A tyrosine on a strand of the target, a cadherin domain of human protocadherin Fat 4, offers a binder a broad ring to rest against and a hydroxyl for hydrogen bonding. The design considered here is a 92-residue minibinder. Every structure and outcome described below is computed, not measured.

Target sequence: PKSTLFVDVLENMRIGELVSSVTATDSDSGDNADLYYSITGTNNHGTFSISPNTGSIFLAKKLDFETQSLYKLNITAKDQGRPPRSSTMSVVIHVRDFNDNPPSF

Starting binder: DDDDLRITLYDDFDVGDIVLEVESGDFTAKAWLVRDDDGRNFLNVNINPNDGDDDDYYRFLMLGPVTFDPEEIREIALEVVRIARILVPDDD

Here is the predicted structure of the unmutated complex.
Amino acid sequence: PKSTLFVDVLENMRIGELVSSVTATDSDSGDNADLYYSITGTNNHGTFSISPNTGSIFLAKKLDFETQSLYKLNITAKDQGRPPRSSTMSVVIHVRDFNDNPPSF
Amino acid sequence: DDDDLRITLYDDFDVGDIVLEVESGDFTAKAWLVRDDDGRNFLNVNINPNDGDDDDYYRFLMLGPVTFDPEEIREIALEVVRIARILVPDDD
Repeated sequence: PKSTLFVDVLENMRIGELVSSVTATDSDSGDNADLYYSITGTNNHGTFSISPNTGSIFLAKKLDFETQSLYKLNITAKDQGRPPRSSTMSVVIHVRDFNDNPPSF
Repeated sequence: DDDDLRITLYDDFDVGDIVLEVESGDFTAKAWLVRDDDGRNFLNVNINPNDGDDDDYYRFLMLGPVTFDPEEIREIALEVVRIARILVPDDD
């Protein structure tokens, strides 16, 4: 069965900070050390990126709650088999408003 | 290892600029400089299959820190090619 991971982040999250991690395994062997991870899809716009070797998801662009507060990432893991096999899961990231601005006139 | 590769390495860049591009018959890849709050430099890589839509892409972040020594940049470009060949299927 496919899984979906839900994560909340604050809009003031720092670039390079870890959002979450995902791990895939090869169903035939139970373990697979030769997997490559990537984010696929249309609405990330480079905001979140993934380590290809570890599956760790990082922030790569500043967040703005009012511009976009919801990201659905499709994470693909591919092995190096012949032919290569892949699997996909989803990570849904909800950006929360960070209200630390004093009132101004 | 294919003769179709064109690798462009930029040497005048700042945060948010493209550091390198790779063009091949099957894909185009670009790497942008990202700097975290601790001053560590990373490359945010986008790989677009050439016959896909503009929104059909693969994204990953090369782990850092990177130092941008010329040998390191060349090795990173070759690693981007290797990863792209795994992610973008060849059409037989």

Edits and numbered positions refer to the binder; named residues belong to the target unless labelled otherwise. Initially, the binder's fifth strand forms backbone hydrogen bonds with Ile39 and Ile50, while its helix lies against the tyrosine, Tyr36. Each step is compared with the working design, the best so far, and its edits are discarded unless stated otherwise.

The first step makes F60Y and L63K, and the binder is predicted to bind far more weakly. The original side chains rest on Pro52 and on Ser51 and Phe58, respectively, whereas the variant has no reliable docked arrangement. Both edits add polarity at nonpolar contacts, but their effects cannot be separated.

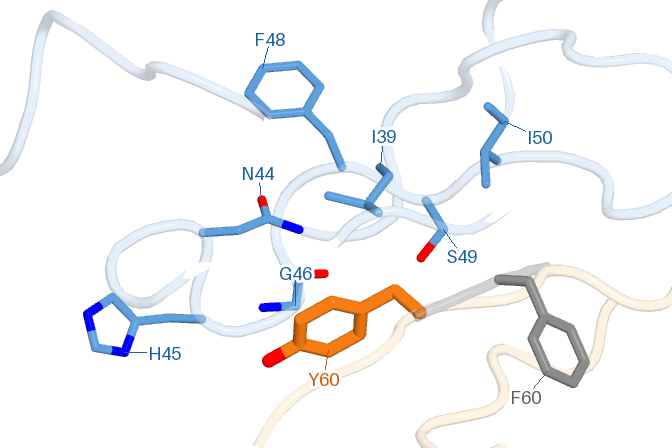
F60Y near target Ile39, Ser49 and Ile50, with the variant overlaid on the earlier pose (old side chain gray, new orange, target residues blue). Throughout, dashed lines are the polar contacts of just the one model drawn; the text goes by what most predictions agree on, which may be fewer bonds.

With F60L and L87E, the modelled interface deteriorates. Position 60 leaves Pro52 for Ser49 and the backbone of Ile39. The glutamate at 87 hydrogen-bonds to Ser38, but the leucine's backbone bond to Lys78 is gone. Binder Arg59 also comes close to Lys78, a potentially repulsive pairing of positive charges.

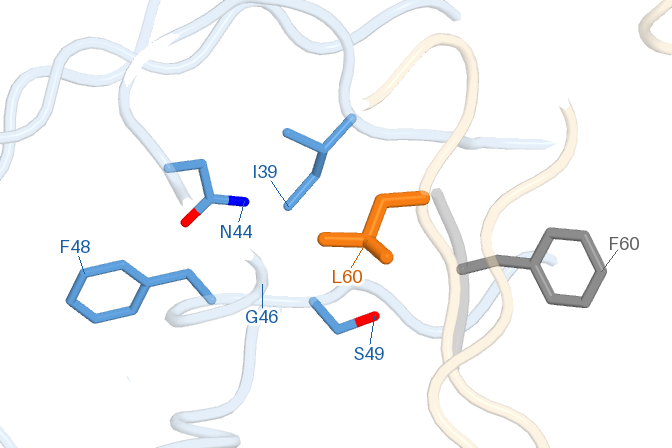
F60L near target Ile39 and Ser49, with the old binder overlaid on the new pose.

Y58H with R59Q is predicted to bind more tightly. Histidine keeps the tyrosine's packing on Ser38 and Thr40 and adds a hydrogen bond to Ser38. Glutamine preserves the backbone pairing with Ile39, trading arginine's packing on Gly46 and Ser49 for a bond to the Phe48 backbone. Compact polar groups seem to suit this surface of hydroxyls and exposed backbone. Both edits enter the working design.

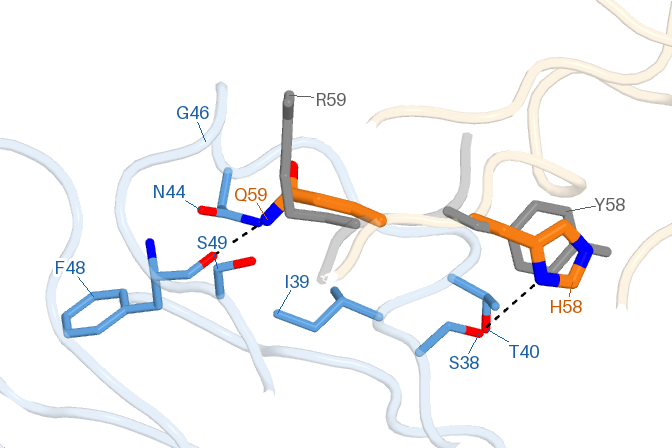
Y58H and R59Q beside target Ser38, Ile39, Thr40 and Phe48.

The pair H58F and I86L is expected to give a much weaker binder. Phenylalanine still covers Ser38 and Thr40 but cannot form histidine's hydrogen bond. Leucine meets Tyr36 and Gln80, as isoleucine does. The lost bond may matter, although altered branching at 86 could also contribute.

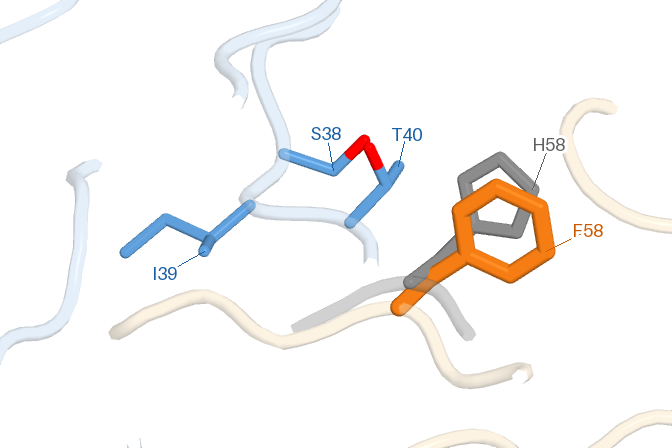
H58F beside target Ser38, Ile39 and Thr40.

After I86V alone, the modelled interface improves. Valine, one carbon smaller, retains the contacts with Tyr36 and Gln80, and binder Gln59 gains hydrogen bonds to Ser49 and the Gly46 backbone. A shorter branched side chain may let the binder settle more favorably across the site. The edit is kept.

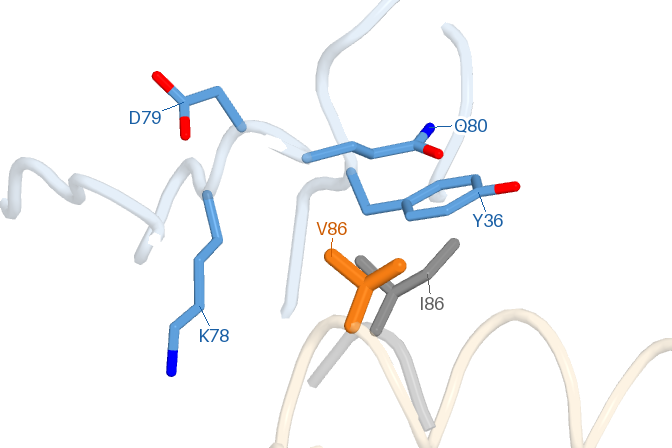
I86V beside target Tyr36, Lys78 and Gln80.

I83M is predicted to bind worse. Methionine reaches Pro52 as well as isoleucine's partner, Tyr36, but binder His58 loses its packing on Thr40, and binder Gln59 loses its newly acquired bonds. The longer side chain appears to gain local contact at the expense of the strand's fit.

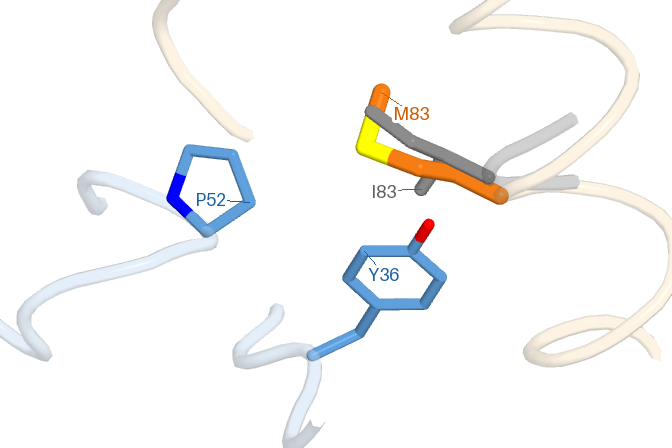
M83, introduced by I83M, beside target Tyr36 and Pro52.

Combining N44L, L63P and D91S leaves predicted binding about the same. Position 44 swaps hydrogen bonds to Gly46 and Ser49 for packing against them. Proline at 63 meets Pro52, where leucine by now has no persistent contact, and position 91 stays unengaged. Binder Asp37 exchanges a salt bridge with Arg14 for backbone bonds to Arg14 and Ile15. Gains and losses may cancel.

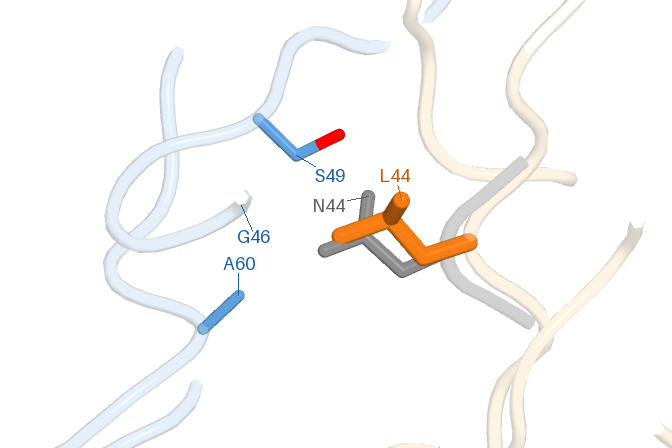
N44L beside target Gly46, Ser49 and Ala60.

With D37F, H58F and Q59F, a weaker binder is expected. The ring at 37 spreads over the Arg14 loop but forfeits the salt bridge. Position 58 loses its bond to Ser38, and position 59 gives up its hydrogen bonds to lie on Ser38 and Thr40. The binder shifts, with position 60 taking over the Ile39 pairing. Aromatic bulk seems a poor replacement for these polar interactions.

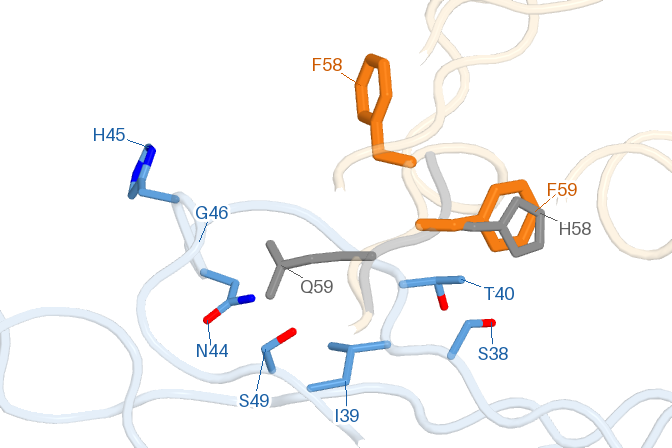
H58F and Q59F near target Ser38, Ile39, Thr40 and Ser49.

The tail edits P89A, D90P and D92Q are predicted to bind better. Proline at 89 only grazes Lys78 and Pro84; alanine bonds to Lys78 through its backbone and packs on Pro84. The new proline at 90 brushes Pro83 and Pro84. Glutamine at 92, replacing an unengaged aspartate, rests on Pro83 and Arg85 and pairs with the Pro84 backbone. Binder Asp91 now forms a salt bridge with Lys78 and a hydrogen bond to Ser86. Moving the rigid proline may help the tail follow this target loop, and all three edits are carried forward.

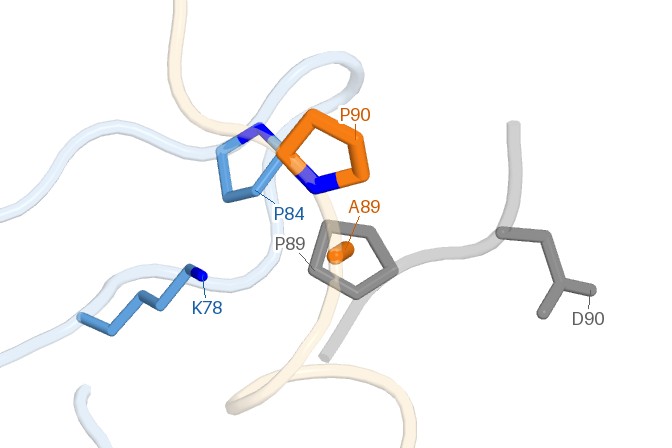
P89A and D90P near target Lys78 and Pro84.

F42M makes little difference to predicted binding. Phenylalanine has no lasting target contact, and methionine only skims Gly16, suggesting a peripheral position.

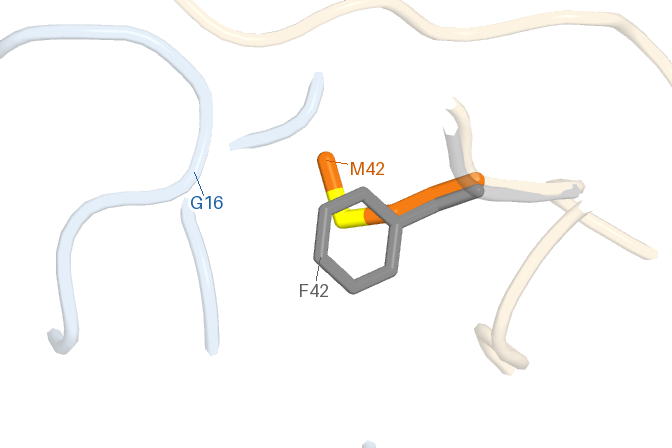
F42M near target Gly16.

D26E, N44L and D91S together leave the modelled interface about as good as before. Position 26 stays clear of the target, and leucine at 44 replaces hydrogen bonds with packing on Gly46. Serine at 91 loses the bonds to Lys78 and Ser86, so those interactions appear dispensable, at least in this combination.

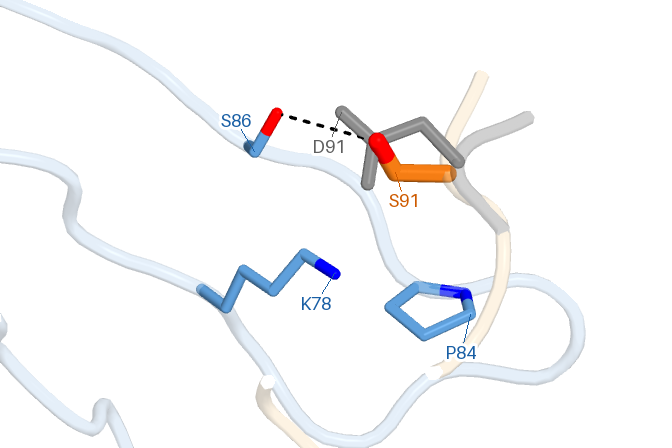
D91S near target Lys78, Pro84 and Ser86.

Predicted binding is essentially unchanged by Y10F and N48R. Neither position holds a contact before or after, which probably explains why removing a hydroxyl and adding a charge pass unnoticed.

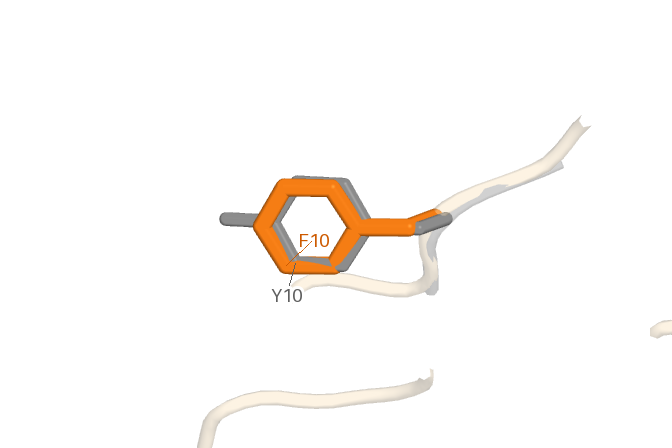
Y10F, with no target residue close enough to be drawn.

The variant carrying R35E, F60A and L61V is predicted to bind more weakly. Position 35 remains at the fringe of Ile15. Alanine at 60 loses the ring's packing on Ile50 and Pro52, while valine at 61 leaves Phe58 for Ser38 and Pro52. The backbone pairing with Ile50 passes from position 61 to 62, suggesting that the strand slips when these side chains shrink.

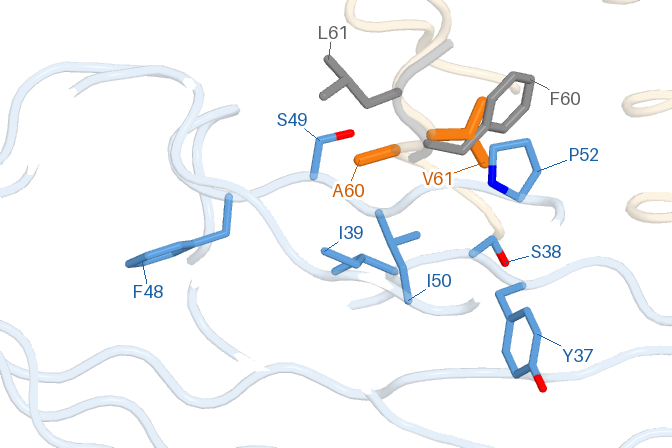
F60A and L61V near target Ser38, Ile39, Ile50 and Pro52.

With V34K, F60N and L61Y, the modelled interface deteriorates sharply. Lysine loosens valine's contact with Ala60, and asparagine makes only glancing contacts in place of phenylalanine's packing. Tyrosine at 61 lies on Ile50 and Pro52, without leucine's backbone bonds or its contact with Phe58. Binder His58 also loses its bond to Ser38. Added polarity at several nonpolar contacts is a plausible cause.

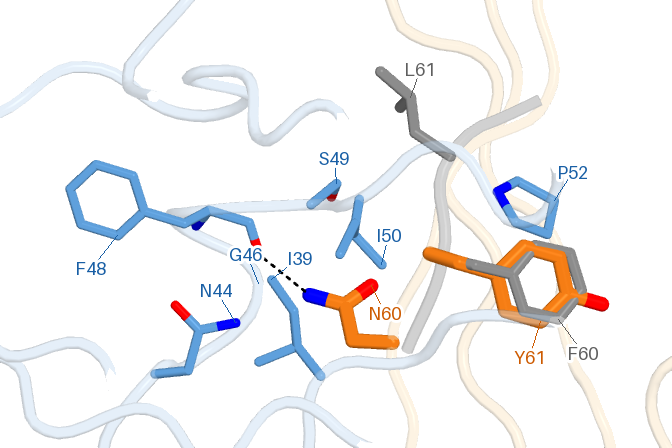
F60N and L61Y near target Ser49, Ile50 and Pro52.

D37Q with R82Q is expected to bind about equally well. Glutamine at 37 stays against Arg14 without the salt bridge, while glutamine at 82 turns a marginal contact with Tyr36 into a hydrogen bond. Either these changes offset each other or neither matters much.

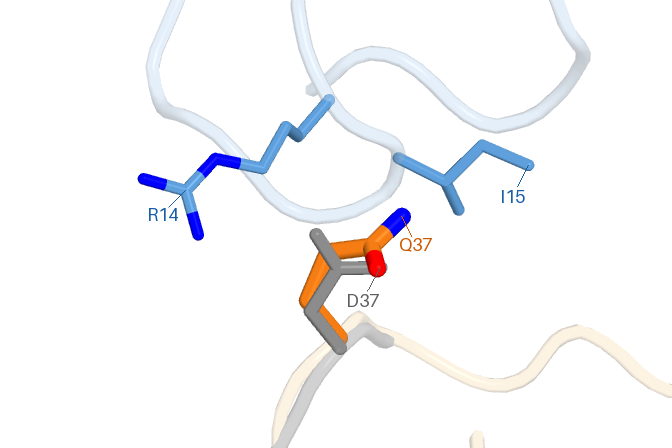
D37Q beside target Arg14 and Ile15.

On its own, N44L has no appreciable effect on predicted binding. Asparagine's bonds to Gly46 and Ser49 give way to packing on Gly46, and Ser49 bonds to binder Gln59 instead of the backbone at 60. This patch seems to accept either polar or nonpolar contact from position 44.

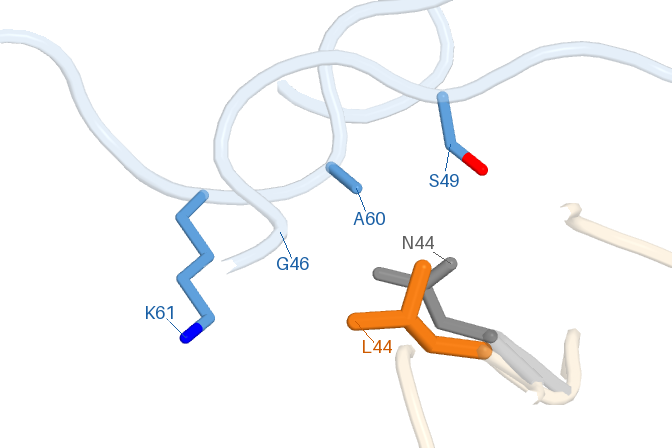
N44L near target Gly46, Ser49 and Ala60.

L61I, V86G and L87N yield what is expected to be a far weaker binder. The original side chains pack on Ser49 and Phe58, on Tyr36 and Gln80, and on Ser38, respectively; the variant cannot be placed with confidence. Glycine removes a side chain and tends to destabilize helices, but the other edits disturb packing positions too, so no single cause emerges.

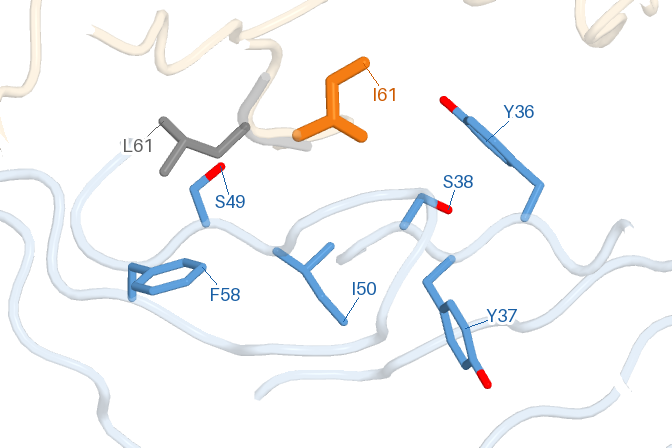
L61I near target Ser49, Ile50 and Phe58.

N44D, F60W and P90L are predicted to bind much worse. Aspartate keeps the bond to Ser49 but not to Gly46, and position 90 still just brushes Pro83 and Pro84. Tryptophan leaves Ile50 and Pro52 for His45 and Gly46. The binder shifts, losing the contacts of its His58 with Ser38 and Thr40, perhaps because the larger ring cannot fit where phenylalanine sits.

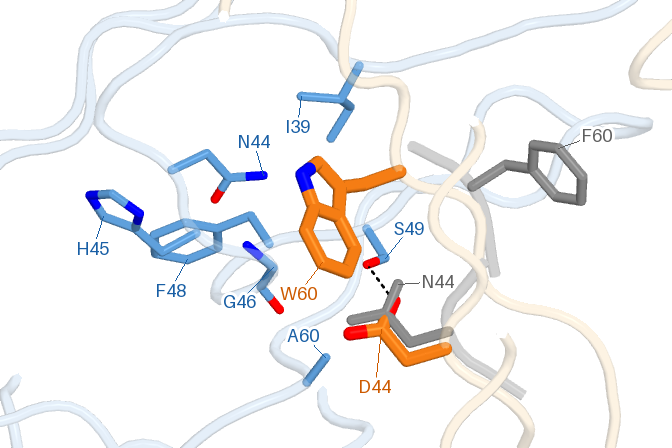
N44D and F60W near target Ile39, His45, Gly46 and Ser49.

With V34I, F60Y and E79L, predicted binding is weaker. Position 34 keeps its packing on Ala60, and position 79 loses only a faint contact with Tyr36. Tyrosine at 60 merely grazes Ser49 and Ile50 and no longer covers Pro52, making it the likeliest cause, though it is not tested alone.

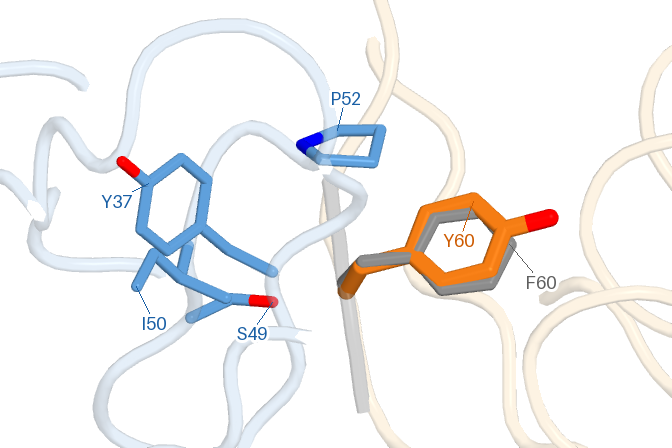
F60Y near target Ser49, Ile50 and Pro52.

The best design overall carries Y58H, R59Q, I86V, P89A, D90P and D92Q. It is predicted to bind far better than the starting binder, with a confidently modelled interface.

Final binder: DDDDLRITLYDDFDVGDIVLEVESGDFTAKAWLVRDDDGRNFLNVNINPNDGDDDDYHQFLMLGPVTFDPEEIREIALEVVRIARVLVAPDQ

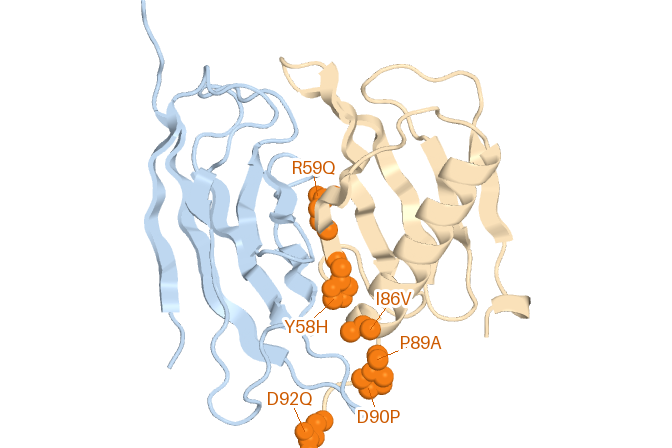
The final complex, with the target pale blue, the binder pale orange and side chains that differ from the start as orange spheres.

For this target, the predictions favor a binder strand that pairs with the backbones of Ile39 and Ile50 and is polar at one end, nonpolar at the other. Histidine at 58 and glutamine at 59 supply hydrogen bonds to Ser38 and the Gly46 region. Phenylalanine at 60 covers Ile50 and Pro52, and leucine at 61 meets Phe58. Every variant that replaces either of those two fares worse in the models, although always alongside other edits.

On the helix, the predictions favor compact branched side chains against Tyr36, namely isoleucine at 83 and valine at 86, with leucine retained at 87. Beyond it, alanine, proline and glutamine at 89, 90 and 92 together bring the tail against Lys78 and the Pro84 loop. Position 44 is tolerant of leucine, and the salt bridges from 37 and 91 appear optional. The models argue against phenylalanine at 58 or 59, methionine at 83, removing the side chain at 86, and combinations that shift the strand out of its backbone pairing.